Q: The target is a tail terminator from a Planctomycetota bacterium, possibly just one domain of it: MPTTAEIADAVASELRTGPFDPALDPVRAWLPLYDLGEMVDLHVTIVAAGRTIAPACRGAVQVDHRIEVAVQQKVAVEDPALADPILALAEGIAAHLTGRPLAAAPQAQWTKTEHAPFVAPEHLHELRQITSIIIVTYRTWEPA

The starting design is a 64-residue minibinder: DDDSEAARAMLRSFAEQARYYRERGASREAVRALLEVFERFARPLRKSRRYRRTLERFRELLRR

Here is the predicted structure of the unmutated complex.
């Protein structure tokens, strides 16, 4: 069964090969970037954010792996016309992963997609950057 | 035992996954990989009607 880190890598691979134009270049990291500083490019960060273990039938447990996808970019001004394309991309990422198997981790089952915050207020107000967070949950089954 | 809430939740999870794979047009390889997981971990439940229905959903997907 794949580990949470391997599932995070499979998510990155799924986005890299997804129907995005321009193509995404997701980076595996420990945490999303806090302050983009002078970087003006789009950043997509994939984080193995955690897991939960629960009982299943006899001799098995279910493991839910939380994978965070952070979509981040500096904005010159707080204008919806500049932010909306970034948010549309984040929505497209969420839609692409939802219900879709992971080619690189086919034993893991998608179970939930959460898209919040759409915009992290502290990042927008203090740093003039959009940070949009998607959490996808994948389930594996393991021997107890 | 086989009718516990955890066992029912497990079978529901696989049944939902078969539905999503149909809707997304999942590859034969993806369907087979998930079926192998189902047969391995849901085996204690193999006599239940719910198990048999879920198994048939996977088999139908593989026949498409």
């Amino acid at each position: 069964m794949p580990t949470t880190a391997e599932i995070a890598d499979a998510v990155a691979s799924e986005l890299r090969t997804g129907p995005f134009d321009p193509a995404l270049d997701p980076v595996r990291a420990w945490l999303p970037l806090y302050d983009l500083g002078e970087m003006v490019d789009l950043h997509v960060t994939i984080v193995a954010a955690g897991r939960t273990i629960a009982p299943a039938c006899r001799g098995a447990v279910q493991v839910d792996h939380r994978i965070e996808v952070a979509v981040q970019q500096k904005v010159a001004v707080e204008d919806p016309a500049l932010a909306d394309p970034i948010l549309a991309l984040a929505e497209g990422i969420a839609a692409h992963l939802t219900g879709r198997p992971l080619a690189a981790a086919p034993q893991a089952q998608w179970t939930k997609t959460e898209h919040a915050p759409f915009v992290a207020p502290e990042h927008l107000h203090e740093l003039r950057q959009i940070t949009s967070i998607i959490i996808v949950t994948y389930r594996t089954w393991e021997p107890a | 035992d086989d009718d516990s809430e955890a066992a029912r939740a497990m079978l529901r999870s696989f049944a939902e996954q078969a539905r999503y794979y149909r809707e997304r047009g999942a590859s034969r390889e993806a369907v087979r990989a998930l079926l192998e997981v189902f047969e391995r971990f849901a085996r204690p439940l193999r006599k239940s009607r719910r198990y048999r229905r879920t198994l048939e959903r996977f088999r139908e997907l593989l026949r498409r």

How does it sit on the target?

A: Every structure and every effect on binding here comes from computation, not experiment. The binder lays two helices across the target's strands and loops. On the first, M10, S13 and F14 gather around target W141, Q17 hydrogen-bonds to the backbone of target W110, and Y20, Y21 and R24 lie toward the target's 95–110 stretch. The second helix contributes A30, A33, L34, V37 and F41. Just beyond it, binder P44 and L45 join M10 against target C57.

Q: What happens to binding when the binder carries M10F?

A: It probably deteriorates sharply. Phenylalanine still touches target C57 and W141, as methionine does, but neighboring contacts go: binder D2 loses its salt bridge to target R58, A6 leaves target A56, and S13 comes off target W141. The rigid ring may push that end of the helix away.

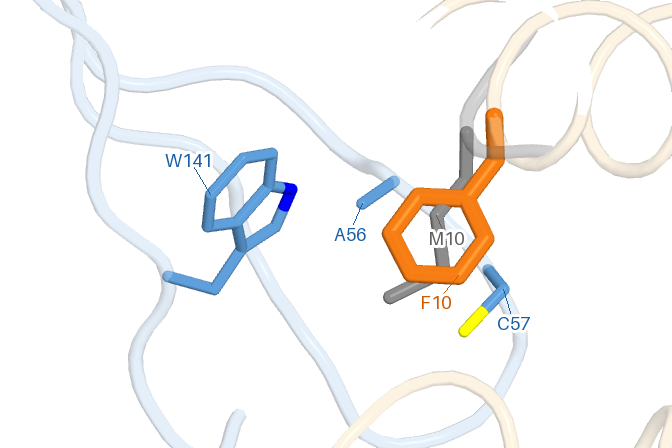
M10F beside target A56, C57 and W141, with the old side chain in gray, the new one in orange and target residues in blue. Here and below, any dashes link polar atoms that lie close in one sampled model; a bond that most other predictions lack is treated as absent in the text.

Q: Judge the variant with M10I and L45E: does binding drop?

A: Yes, it is predicted to drop steeply. No reliable bound arrangement emerges, so there are no new contacts to read. Both original residues cover target C57. A branched isoleucine or a charged glutamate could disturb that nonpolar cluster, and this step cannot separate them.

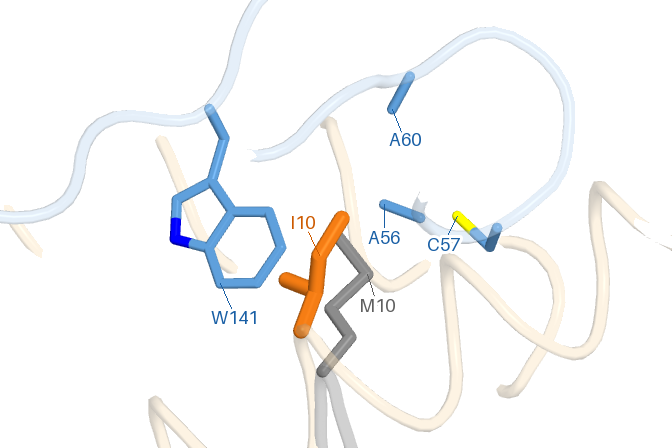
M10I, overlaid on the earlier design's pose, with target A56, C57, A60 and W141.

Q: Does M10E cost us anything?

A: Yes, a large loss of binding is expected. Again the binder has no trustworthy placement. Glutamate would put a charge between target C57 and W141, where giving up its surrounding water is presumably costly.

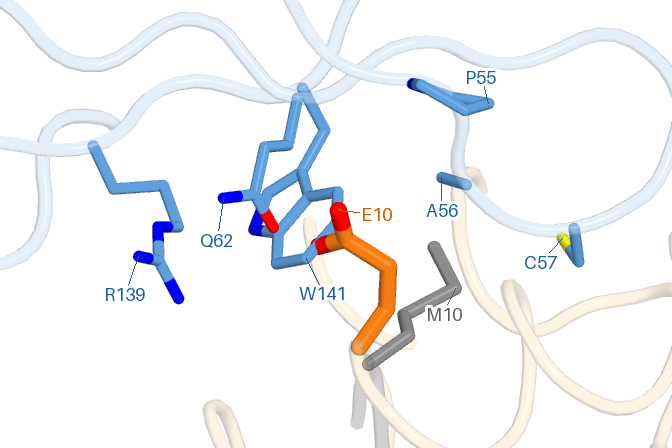
M10E, overlaid on the earlier design's pose, with target P55, A56, C57, Q62, R139 and W141.

Q: How does Q17N fare against the starting design?

A: It fares better in the predictions and becomes the parent sequence, the design that further swaps build on. Asparagine, one carbon shorter, keeps both the contact with target Q109 and the hydrogen bond to the target W110 backbone, although binder D2 loses its salt bridge to target R58. The contacts don't explain the gain; perhaps a shorter amide gives up less freedom to make the same bond.

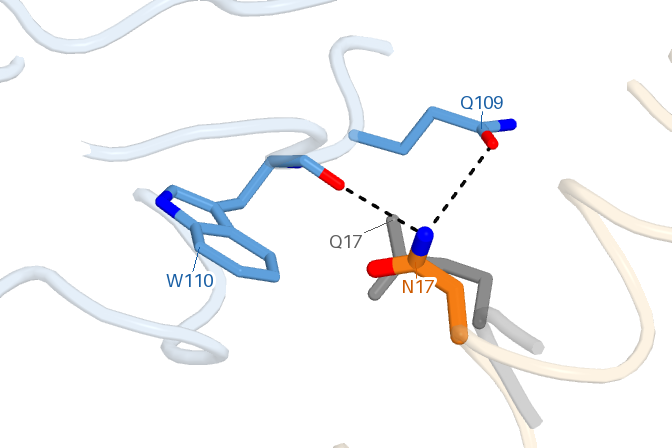
Q17N with target Q109 and W110.

Q: Should the pair A9E and Y21H be avoided?

A: No, it boosts predicted binding, so both swaps join Q17N in the parent sequence. Binder A9 has no consistent partner, whereas glutamate forms a salt bridge with target R139. Histidine at 21 rests on target P101 as tyrosine does, while binder A26 loses touch with that proline. The new charge pair is a plausible cause, but neither swap is tested alone.

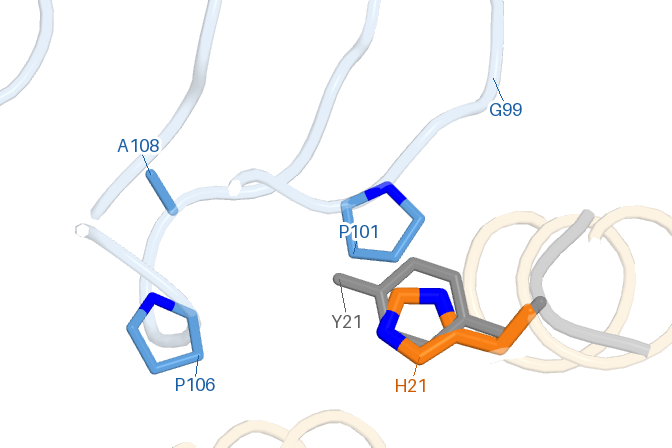
Y21H with target G99, P101, P106 and A108.

Q: What happens to binding with R24K?

A: It probably stays level, and the parent sequence keeps arginine. Arginine hydrogen-bonds to the backbone of target A95 and T98. Lysine gives up those bonds and lies along target G99, R100 and P101, which may compensate. Either residue leaves a positive charge near target R100.

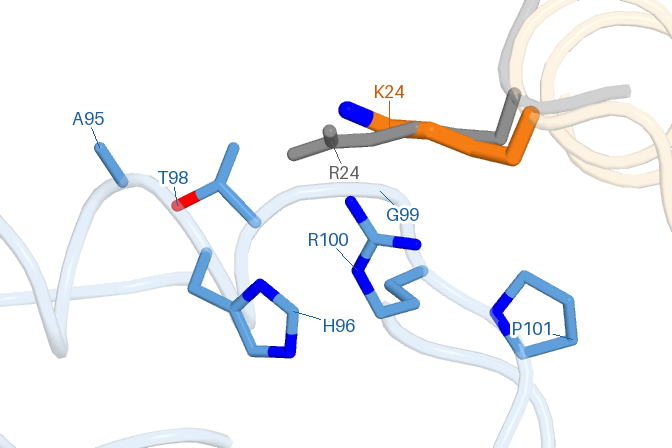
R24K with target A95, H96, T98, G99, R100 and P101.

Q: Judge S13T together with Y20V: does binding drop?

A: Yes, it drops in the model, and the pair is set aside. Threonine keeps serine's hydrogen bond to target R139 but loses the one to target Q109. Valine touches target P101 in place of tyrosine's partners, G99 and W110. Nearby, binder N17 switches its bond from the target W110 backbone to Q109, and binder R24 trades the backbone of target A95 for that of G99. Either the lost aromatic packing or the rearranged bonds could be responsible.

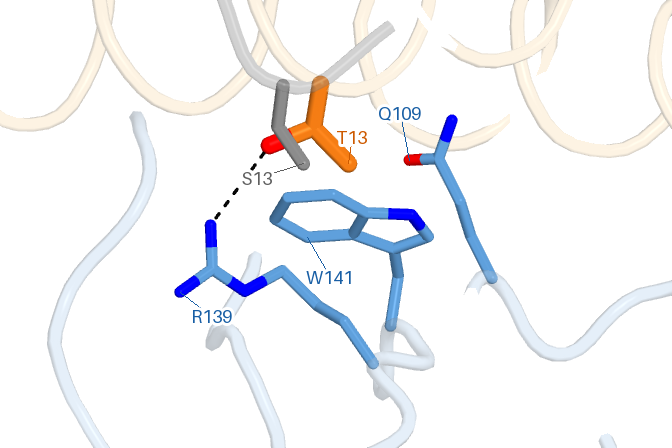
S13T with target Q109, R139 and W141.

Q: Does combining M10L and V37Q cost us anything?

A: Yes, much of the predicted binding is lost. Leucine still meets target C57 and W141, and glutamine still meets target M1 and Q107. Around them, binder F41 leaves target M1 and picks up A60, and binder P44 comes off target C57. This suggests a shifted nonpolar core, though either swap might cause it.

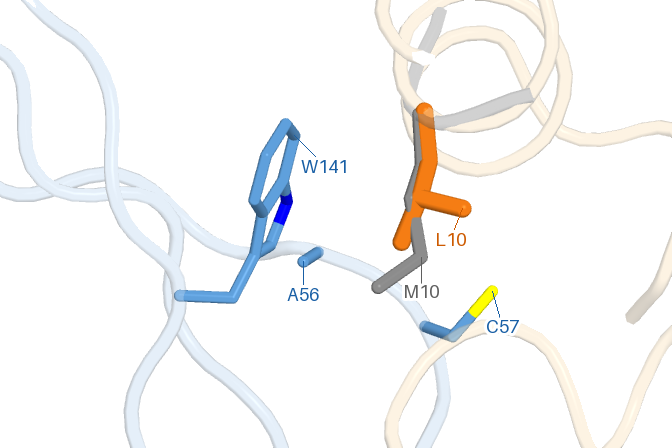
M10L with target A56, C57 and W141.

Q: How does P44Y compare with the parent sequence?

A: It is predicted to fare far worse. Proline sits against target C57 just past the second helix, and with tyrosine no dependable complex appears. The large ring may not fit, or the loop may need proline's restricted backbone to hold its shape.

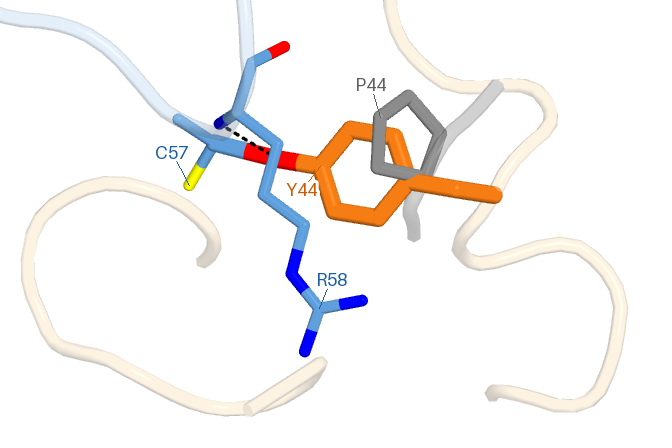
P44Y with target C57 and R58.

Q: Should M10L with A30Q be avoided?

A: Yes, modelled binding drops. Leucine retains target C57 and W141, and glutamine touches target P101 as alanine does. Binder R24 even adds a contact with target P101, and F41 one with target A60. The contacts offer no clear reason for the loss, though leucine is common to this step and the earlier pairing with V37Q.

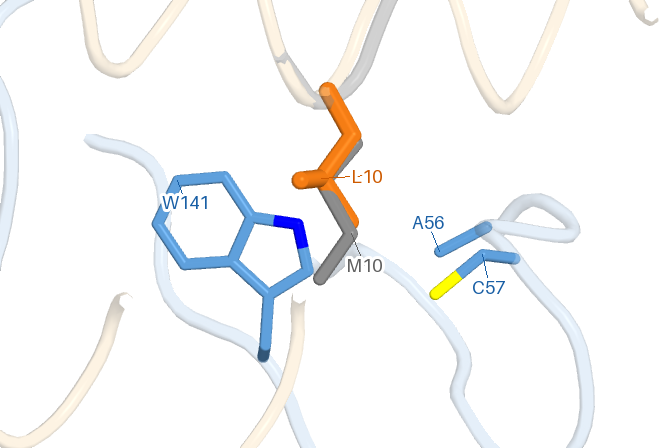
M10L, from the variant with A30Q, beside target A56, C57 and W141.

Q: What happens when M10L is paired with Y20V?

A: Binding probably deteriorates a great deal. Leucine holds target C57 but not W141, valine holds target G99 but not W110, and binder L45 slips off target C57. Packing thins at both tryptophans, which may explain the size of the loss.

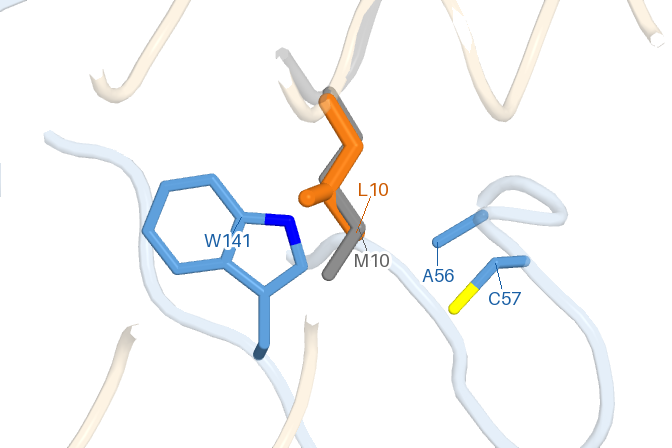
M10L, from the variant with Y20V, beside target A56, C57 and W141.

Q: Judge A6L with Y20E: does binding drop?

A: Yes, the prediction falls heavily. Leucine at 6 extends beyond alanine's partner, target A56, to C57, while binder P44 loses C57 and F41 gains target A60. Glutamate at 20 still reaches target G99 and W110, but offers a charge in place of an aromatic face. Crowding at one site and poorer packing at the other are both possible.

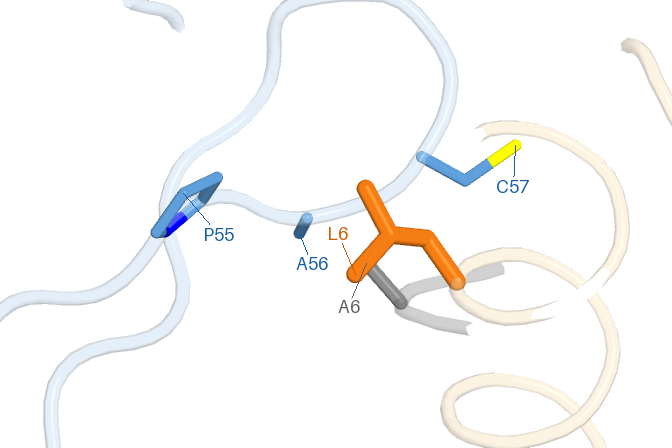
A6L with target P55, A56 and C57.

Q: Do Y20D and L45F together cost us anything?

A: Yes, they carry a heavy predicted cost. The short aspartate keeps target G99 but no longer reaches W110. Phenylalanine keeps leucine's contact with target C57, yet binder P44 loses its own. New contacts from binder R24 to target P101 and from F41 to target A60 apparently don't compensate. Every replacement of Y20 so far accompanies a loss, but always alongside another swap.

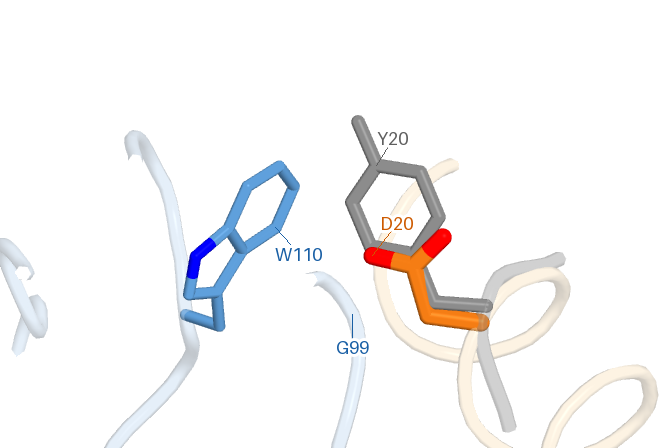
Y20D with target G99 and W110.

Q: How does V37Q alone fare against the parent sequence?

A: It fares worse in the predictions. Glutamine keeps valine's partners, target M1 and Q107, but binder F41 loses target M1, just as when V37Q comes with M10L. A compact nonpolar residue here seems to help seat the neighboring ring.

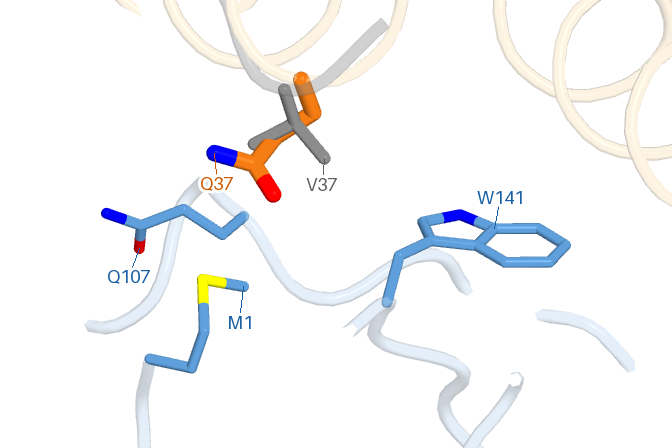
V37Q with target M1, Q107 and W141.

Q: Should A30Q alone be avoided?

A: Not necessarily; it is computed to be about neutral, and the parent sequence keeps alanine. Glutamine stays on target P101, binder R24 also touches that proline, and binder D2 regains its salt bridge with target R58, all without a clear benefit. This points to leucine as the likelier burden in the M10L and A30Q pair.

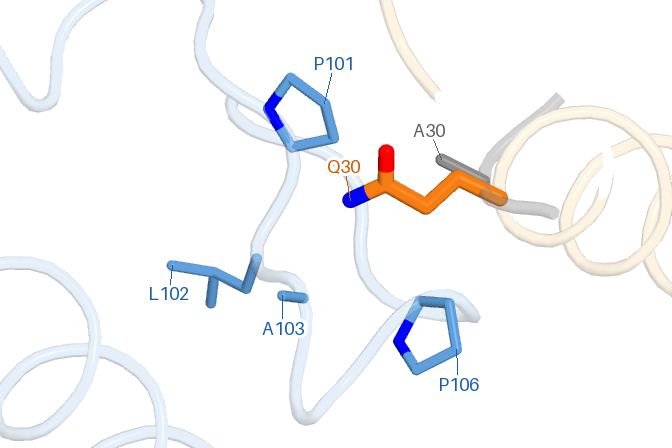
A30Q with target P101, L102, A103 and P106.

Q: What happens to binding with M10L alone?

A: It probably deteriorates severely. Leucine keeps target C57 but loses W141, while binder F41 gains target A60. Leucine also accompanies losses when the W141 contact survives, so that contact cannot be the whole explanation, nor is it clear why the loss is milder with A30Q. Methionine's slender, flexible chain seems to fit this space in a way that branched, aromatic and charged replacements do not.

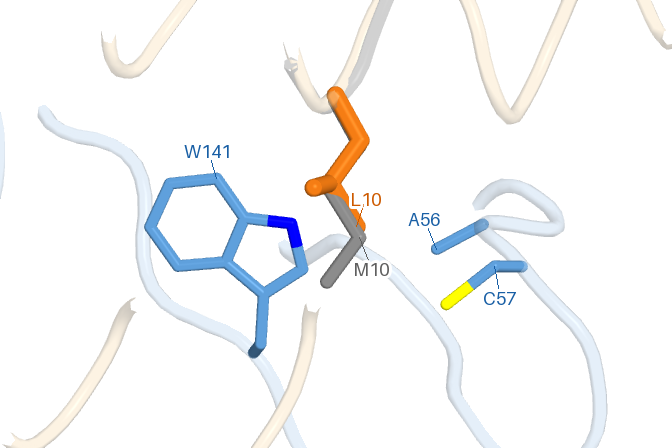
The single swap M10L with target A56, C57 and W141.

Q: Which design comes out best overall?

A: The parent sequence carrying A9E, Q17N and Y21H, which is predicted to bind better than the start and has a confidently modelled interface: DDDSEAAREMLRSFAENARYHRERGASREAVRALLEVFERFARPLRKSRRYRRTLERFRELLRR

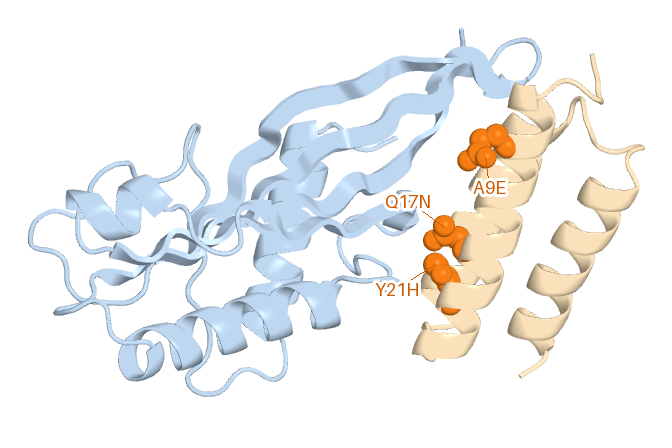
The whole final complex, with the target in pale blue, the binder in pale orange and the side chains that differ from the start as orange spheres.

Q: What does this target want from a binder?

A: The predictions favor a closely fitted nonpolar patch over target C57 and W141. Methionine at binder position 10 is the clearest requirement, with proline at 44 and compact valine at 37 also supported by single swaps. Binder F14 and F41 pack against target W141, though neither is varied. The case for keeping A6, S13, L45 and an aromatic Y20 against target W110 rests on paired swaps.

Around that patch, the predictions favor a short amide at binder position 17 bonding to the target W110 backbone. They also favor, as a pair, glutamate at 9 facing target R139 and histidine at 21 on target P101. Binder position 24 tolerates lysine, and 30 tolerates glutamine. They argue against extra bulk, branching or charge near target C57, and against glutamine at binder position 37, even when the replacement appears to touch the same target residues.